Engineer: Our target is a ribosomal subunit interface protein from Bacteroidota, and the binder is a 66-residue minibinder.

Target sequence: MKVNIQSVGFTAQSRLLEFVEQKVGKLQKFEDRIEGAEVYLKLESGQEERKVAEIKLLVSGEDLFASKQANSFEEATDGATEALRRQLLKRKGKLND

Starting design: QQNEDFDPEQYRRMLEKMLQRSAYYSQDPELSPEERREYAEIYQITLRQYRQALREEEEELRRARQ

This is the structural model for those sequences.
């Protein structure tokens, strides 16, 4: 799976980029039809240094989206990836209700 | 070194799609309450990022006039 990561308004360290690629790439275990992902890493403006991860999954038929805000980009990526995992499982009909 | 690959207009359009979709699913009666709340959270985060993107576009226009 191809993961395109853009850090908006800052330069992300290699360790962060590798973490994001690995975490997002694991979503392919739940869906073979993922063509790629677009990730935006942003610092939210204001008095707090809040980190945002926005992820678009390119899936055949319909793209999926999630975003999370956290005290670190790693935490935000984890949260957004987990939200996408739940969306992928719902598409496959593996969730009750 | 972020200005050559980043397209602010494309990013803003993606945020608009995220807003529409998260709003739609947050009110979808076929989803569980937990799923609807997760989409509502996505909506709130995305709305803040959308407002920030609009402010940044306004500031760039202001600078270009000076």
């Amino acid at each position: 799976m191809k993961v395109n990561i853009q850090s908006v308004g800052f330069t992300a360290q290699s360790r962060l980029l590798e973490f994001v690629e690995q975490k997002v790439g694991k979503l392919q275990k739940f869906e073979d039809r993922i063509e790629g992902a677009e990730v935006y890493l942003k610092l939210e403006s204001g008095q707090e240094e809040r980190k945002v991860a926005e992820i678009k999954l390119l899936v055949s038929g319909e793209d999926l989206f999630a975003s999370k805000q956290a005290n670190s980009f790693e935490e935000a990526t984890d949260g957004a990836t987990e939200a996408l995992r739940r969306q992928l499982l719902k598409r496959k009909g593996k969730l009750n209700d | 070194q972020q200005n050559e690959d980043f397209d602010p207009e494309q990013y803003r359009r993606m945020l608009e799609k995220m807003l529409q979709r998260s709003a739609y699913y947050s009110q979808d009666p076929e989803l569980s309450p937990e799923e609807r709340r997760e989409y509502a959270e996505i909506y709130q985060i995305t709305l803040r990022q959308y407002r920030q993107a609009l402010r940044e576009e306004e500031e760039e226009l202001r600078r270009a006039r000076q």

Where does the binder sit?

Analyst: Its two helices lie against the target's strands and reach a neighboring helix. The structures are computed, and so is every effect on binding: each is a model's judgment of the interface, with nothing measured.

The binder's Phe6, Tyr11 and Met14 gather around target Tyr40, while its Met14, Met18 and Arg21 meet target Phe65. The second helix runs along target Ala66 to Gln69 and forms salt bridges with target Glu44, Lys68, Arg86 and Lys90.

Engineer: For the L31K variant, which way does binding move?

Analyst: Neither way, by prediction. Leu31, in a binder loop, only grazes target Lys90, and lysine finds no stable partner. The salt bridge from binder Glu35 to target Lys90 also disappears, at no evident cost. The starting design stays.

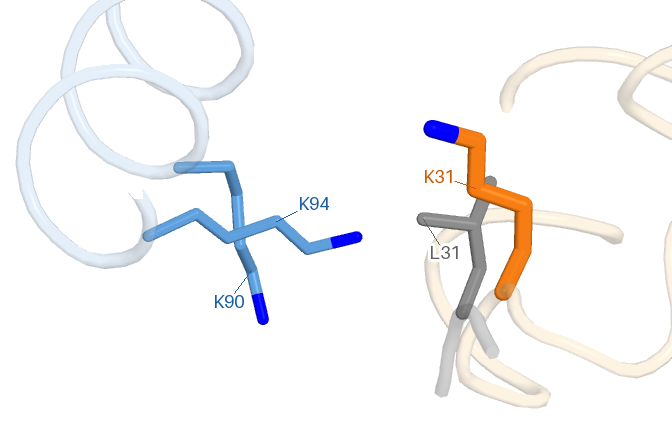
L31K beside target Lys90 and Lys94, with the old side chain gray, the new one orange and target residues blue. Dashes in these pictures mark polar contacts in a single prediction; only those that persist from model to model count as bonds in the text.

Engineer: Does D5T sacrifice binding strength?

Analyst: No, predicted strength is preserved. Aspartate and threonine both just brush target Gln6 from this binder loop, so the charge seems to matter little. The substitution is not kept.

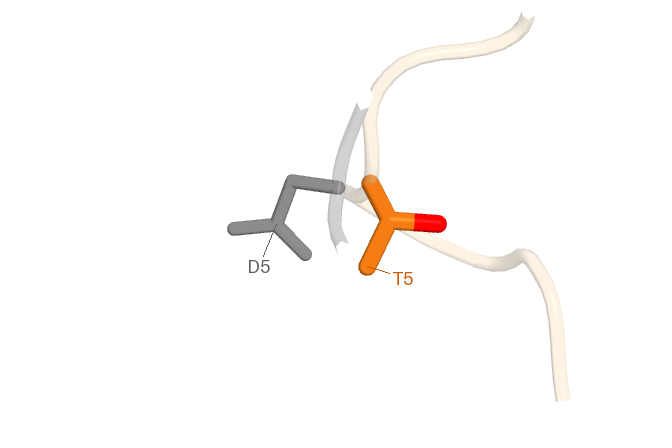
D5T, with no target residue near enough to be drawn.

Engineer: What's the likely effect of F6M/R48T?

Analyst: Likely a large loss in binding, so it is dropped. Binder Phe6 rests on target Val8 and Tyr40, while binder Arg48 forms a salt bridge with target Glu44 and a hydrogen bond with target Gln69. Methionine lacks the ring, and threonine lacks the charge and reach. The variant cannot be placed reliably, and either substitution could be responsible.

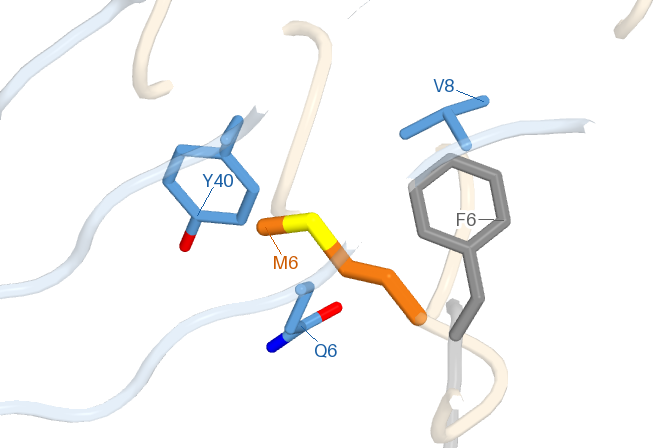
F6M with target Gln6, Val8 and Tyr40.

Engineer: Tell me if R48H/Q49F compromises binding.

Analyst: Yes, predicted binding is severely compromised, and the starting design stands. Histidine is shorter than arginine and mostly neutral, so it is probably a poorer partner for target Glu44. Phenylalanine may crowd the spot where binder Gln49 meets target Val52 and Glu54. With no dependable model of this complex, both ideas remain inferences.

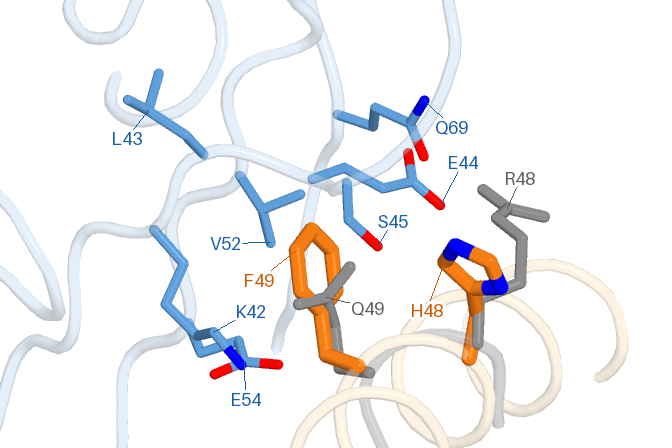
R48H/Q49F laid onto the earlier design's pose, near target Glu44, Val52, Glu54 and Gln69.

Engineer: Compared with the best design so far, does R21F/E35D/I42Q/I45L improve binding?

Analyst: Yes, predicted binding improves, and all four substitutions carry forward. On the binder's first helix, Arg21 gives up a salt bridge to target Glu62 and a hydrogen bond to the backbone of target Asp63. Phe21 instead lies against target Leu64, Phe65 and Gln87, a largely nonpolar contact suited to a ring.

On the second helix, Asp35 keeps the bridge to target Lys90. Gln42 touches target Ala66 as isoleucine does, but its amide adds hydrogen bonds to the target backbone at Phe65 and Ser67. Leu45 keeps the contacts with target Ser67 to Gln69 and adds Val52. Binder Glu38 also takes over from Glu41 as the partner of target Lys68. This trial cannot tell us which change earns the gain.

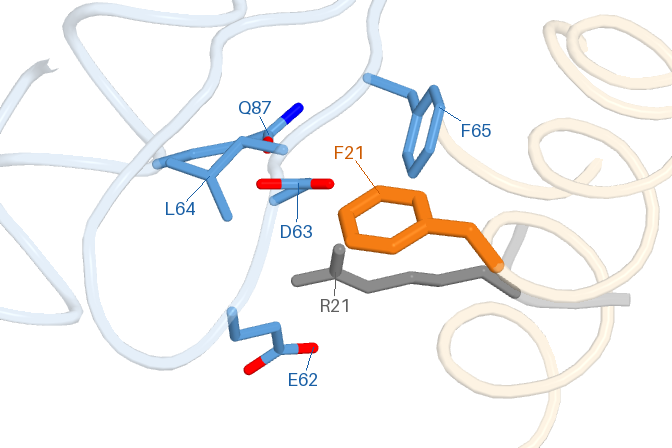
R21F with target Glu62, Asp63, Leu64, Phe65 and Gln87.

Engineer: What's your best estimate: does Y11H strengthen, weaken or preserve binding?

Analyst: It preserves it, by this estimate. From the binder's first helix, histidine touches target Tyr40 and hydrogen-bonds to target Glu54, as tyrosine does, and also meets target Lys42. One polar ring apparently stands in for another. Tyr11 stays.

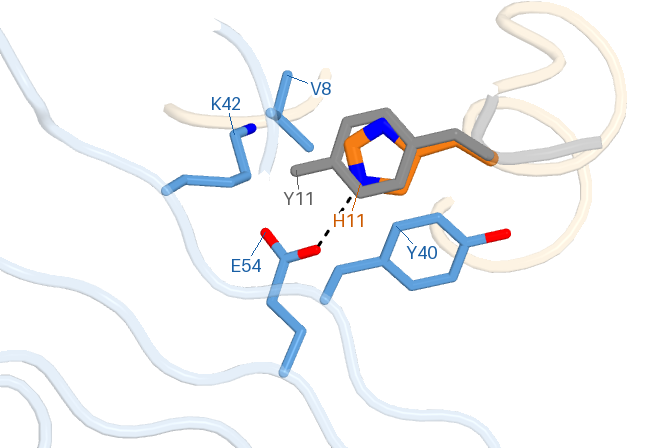
Y11H among target Val8, Tyr40, Lys42 and Glu54.

Engineer: For F21M/E30K, give the direction of any change in binding.

Analyst: Downward: modelled binding deteriorates, so the pair is discarded. Binder Met21 holds on to target Phe65 but loses Leu64 and Gln87. In the binder loop, Lys30 loses glutamate's faint contact with target Lys94. The missing ring is the likelier cause, though the trial does not separate the two.

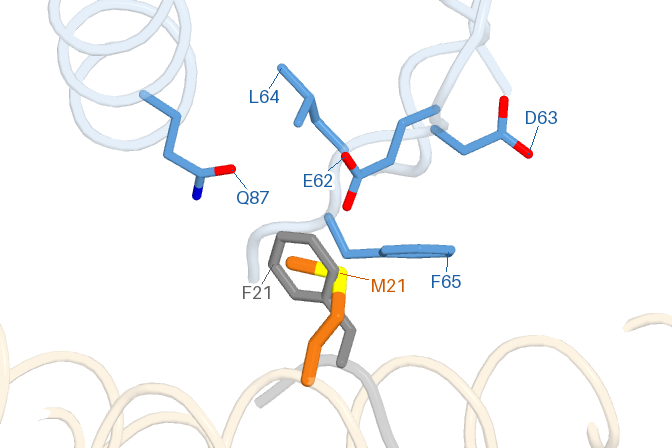
F21M near target Leu64, Phe65 and Gln87.

Engineer: Does F21E/L45E sacrifice binding strength?

Analyst: Yes, a great deal of predicted strength, and neither is kept. Binder Glu21 still touches target Phe65 but sits near target Glu62. Binder Glu45 loses leucine's packing and approaches target Glu44. The bridge from binder Glu38 to target Lys68 goes too. Both positions trade nonpolar contact for an acid beside an acid, which probably adds repulsion.

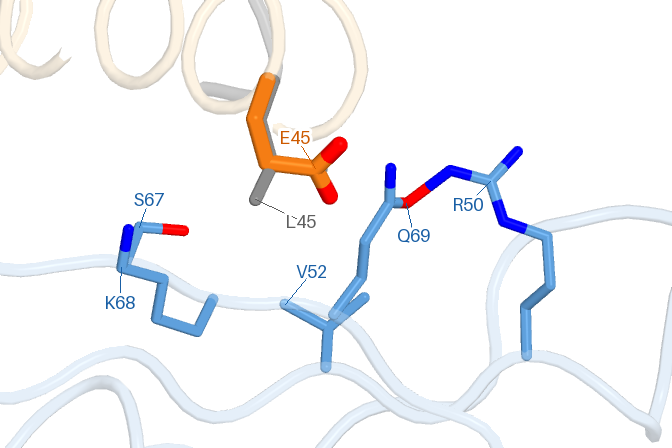
L45E with target Val52, Ser67, Lys68 and Gln69.

Engineer: What's the likely effect of Y25F?

Analyst: Likely no real change. Tyr25, on the binder's first helix, hydrogen-bonds to target Glu62, and without the hydroxyl the ring makes no lasting contact. That bond appears dispensable, perhaps because water can replace it. Tyr25 remains.

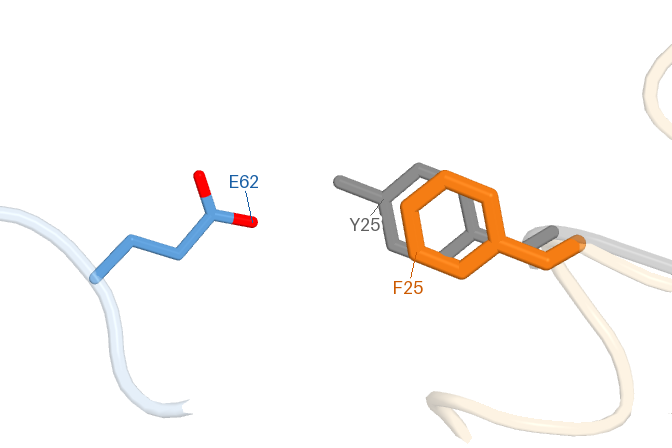
Y25F beside target Glu62.

Engineer: Tell me if E30D compromises binding.

Analyst: No, predicted binding is intact. Binder Glu30 skims target Lys94, and the shorter aspartate skims both Lys90 and Lys94. The charge is unchanged and the contact still marginal, so Glu30 stays.

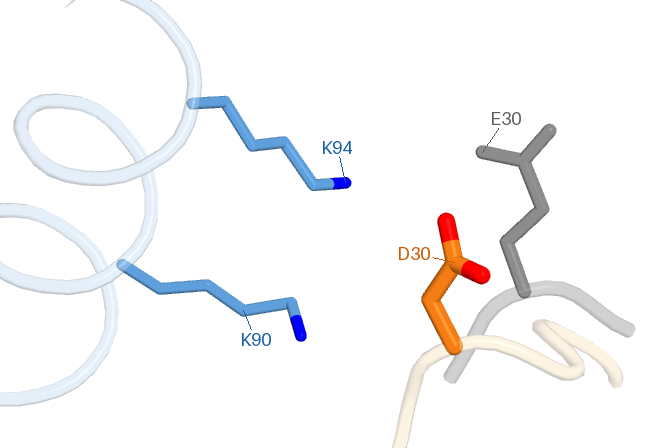
E30D near target Lys90 and Lys94.

Engineer: Against the best design so far, does M14F improve binding?

Analyst: Yes, computed binding improves, and Phe14 carries forward. Met14, on the binder's first helix, lies against target Tyr40 and Lys56. Phenylalanine keeps both and adds target Glu54 and Ile55. The gain belongs to this substitution alone, probably because a broad, rigid ring covers the strand surface better than a flexible chain.

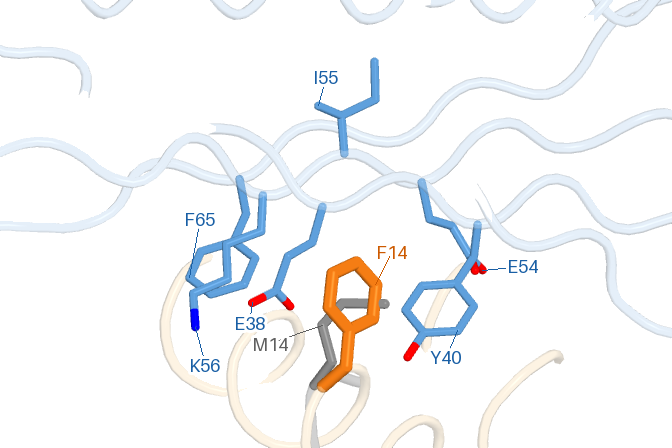
M14F among target Tyr40, Glu54, Ile55, Lys56 and Phe65.

Engineer: Would you estimate that K17R strengthens, weakens or preserves binding?

Analyst: It preserves it, by this estimate. Either side chain reaches from the binder's first helix to target Phe65. Arginine's positive charge lies close to target Lys56, but lysine carries the same charge, so little seems to change. Lys17 is retained.

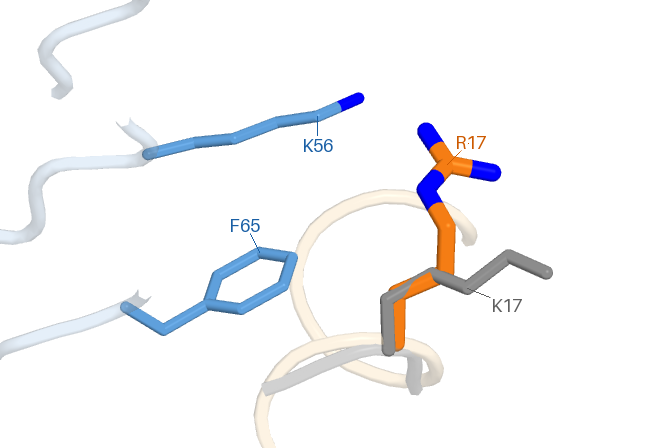
K17R beside target Lys56 and Phe65.

Engineer: Which way does binding move with F21Y?

Analyst: There is no predicted shift. Tyrosine keeps the ring's contacts with target Leu64, Phe65 and Gln87, and adds a hydrogen bond to Gln87 without evident benefit. That suggests the shared ring is what counts. The binder keeps Phe21.

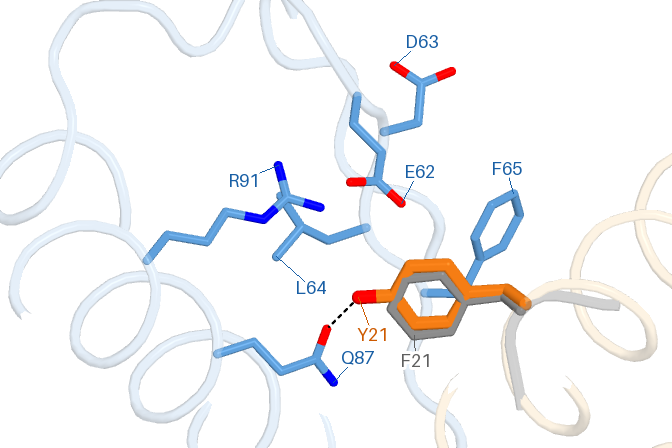
F21Y with target Leu64, Phe65, Gln87 and Arg91.

Engineer: Does M18A/S22F sacrifice binding strength?

Analyst: No, predicted strength improves, making this the best design so far. The positions are a turn apart on the binder's first helix. Met18 touches target Glu54, Phe65 and Ser67, whereas Ala18 touches only Phe65. Ser22 has no consistent partner, but Phe22 covers target Phe65, Ala66 and Ser67.

Elsewhere, binder Gln52 gains a hydrogen bond to target Glu44, and binder Gln42 loses contact with target Ala66. The small alanine may make room for the ring, but neither substitution is tested alone.

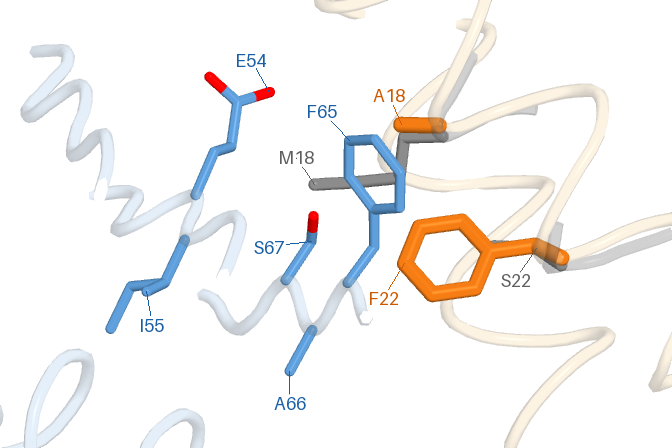
M18A/S22F with target Glu54, Phe65, Ala66 and Ser67.

Engineer: What's the likely effect of A18R?

Analyst: Likely a large loss in binding, so Ala18 stays. The binder's alanine sits against target Phe65, and the arginine variant has no trustworthy bound arrangement. Length alone may not explain that, since methionine fits here in earlier designs. With binder Phe22 now alongside, there may be too little room, or the charge may be costly to bury.

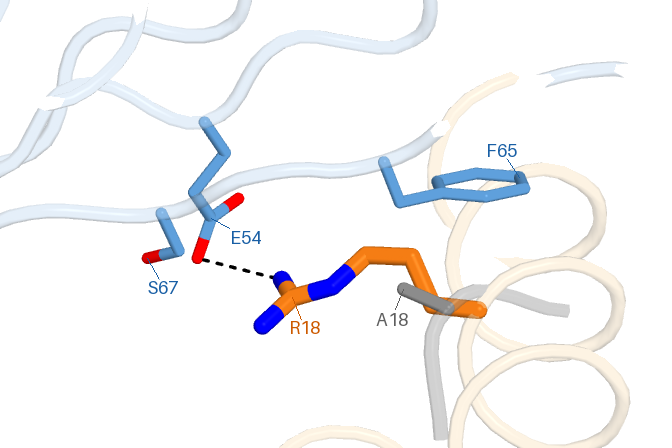
A18R near target Glu54, Phe65 and Ser67.

Engineer: Tell me if D5N/F14M/F21I/F22H compromises binding.

Analyst: Yes, heavily, according to the prediction, and none is kept. Binder Asn5 grazes target Gln6 as before, but the first helix loses much of its packing. Met14 lets go of target Glu54 and Ile55. Ile21 loses target Leu64 and Gln87 and only brushes Glu62, Asp63 and Phe65. His22 touches target Phe65 and hydrogen-bonds to its backbone, but loses Ala66 and Ser67.

Undoing M14F probably contributes, given its earlier trial, though the individual shares are unknown.

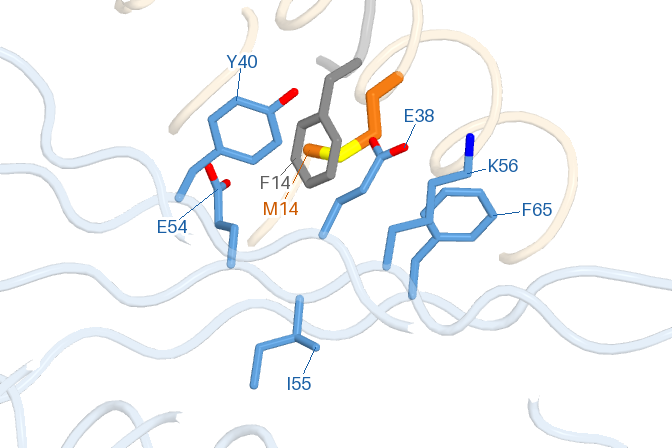
F14M among target Tyr40, Glu54, Ile55, Lys56 and Phe65.

Engineer: Does Q2N/Y39F bind better than the best design so far?

Analyst: No, expected binding is on a par, and the pair is not adopted. Near the start of the binder, Gln2 has no settled contact, and Asn2 merely skims target Ser7 and Phe10. On the second helix, either ring at position 39 leans on target Gln87, so the hydroxyl looks unnecessary.

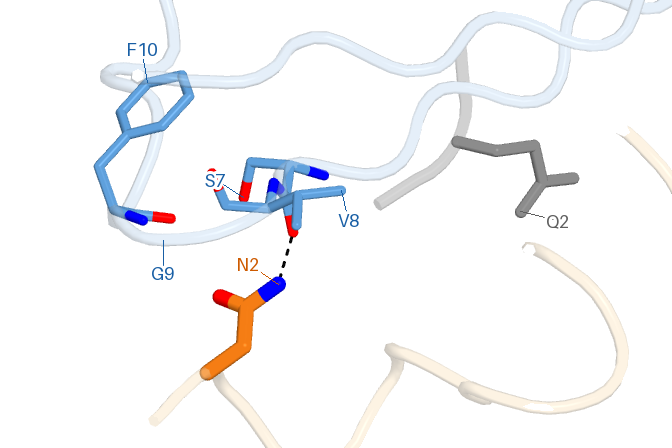
Q2N near target Ser7 and Phe10, with the old binder laid onto the new pose.

Engineer: By your estimate, does Y11F/E57Y strengthen, weaken or preserve binding?

Analyst: It is predicted to preserve it, and neither substitution carries forward. Binder Phe11 loses the hydrogen bond to target Glu54, keeps target Val8 and Tyr40, and adds Lys42. Binder Thr46 picks up a hydrogen bond to that same glutamate, which may compensate. Position 57, on the second helix, has no regular target contact in either form.

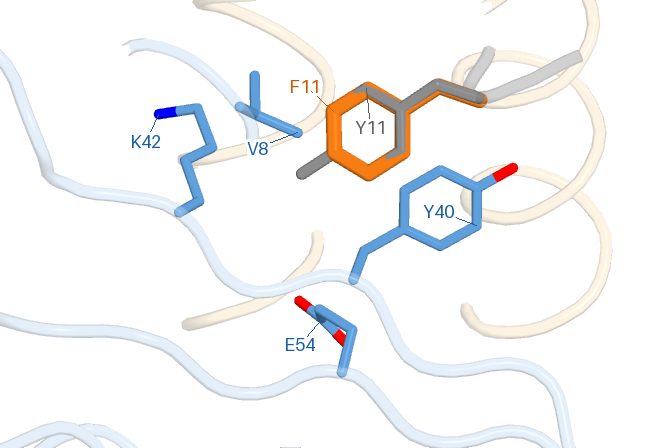
Y11F among target Val8, Tyr40, Lys42 and Glu54.

Engineer: For L45Y, indicate the direction of any change in binding.

Analyst: Downward: predicted binding deteriorates, so Leu45 stays. The binder's leucine fits against target Val52, Ser67, Lys68 and Gln69, while tyrosine keeps only Gln69. Binder Phe22 also loses target Ser67, binder Glu38 its bridge to target Lys68, and binder Tyr39 its contact with target Gln87. The ring is probably too bulky here and disturbs the surrounding fit.

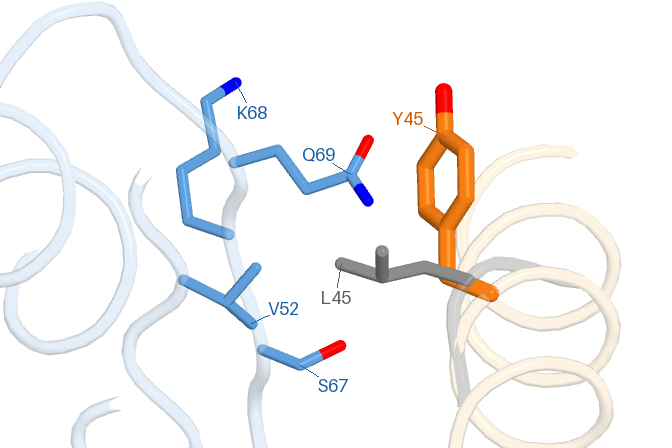
L45Y with target Val52, Ser67, Lys68 and Gln69.

Engineer: Which design is best overall?

Analyst: The one carrying M14F/M18A/R21F/S22F/E35D/I42Q/I45L. It is predicted to bind far better than the start, and its interface is modelled with confidence.

Final design: QQNEDFDPEQYRRFLEKALQFFAYYSQDPELSPEDRREYAEQYQLTLRQYRQALREEEEELRRARQ

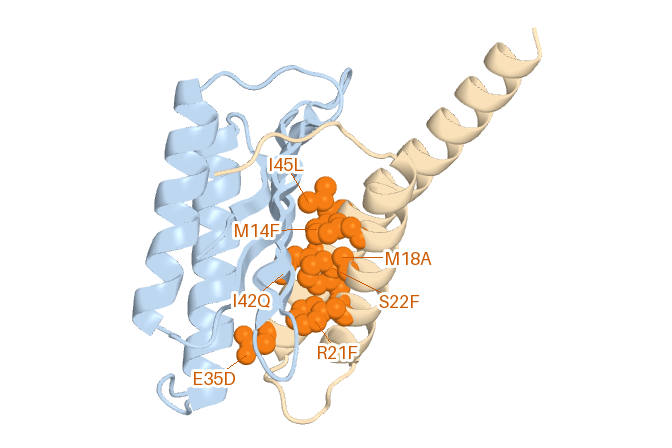
The whole final complex, with the target pale blue, the binder pale orange and side chains that differ from the start as orange spheres.

Engineer: What does this target want from a binder?

Analyst: The predictions favor aromatic rings along the first helix, gathered around target Phe65. Binder Phe14 has the most direct support and spreads from there to target Tyr40. Binder position 21 takes phenylalanine or tyrosine, and Phe22 is favored together with a small Ala18. At binder position 11, tyrosine, histidine and phenylalanine fare alike.

On the second helix, they favor a medium-sized aliphatic side chain at position 45, with leucine reaching target Val52. Polar contacts surround it: binder Gln42 bonds to the target backbone, binder Asp35 and Glu38 face target Lys90, Lys68 and Arg86, and binder Arg48 pairs with target Glu44. Binder Arg48 and Phe6 look worth keeping, although neither is changed alone.

The predictions disfavor arginine at binder position 18, tyrosine at 45, acids at 21 and 45 together, and replacing the first helix's phenylalanines as a group. Changing a lightly touching loop residue, or adding or removing a lone hydroxyl, generally makes little computed difference.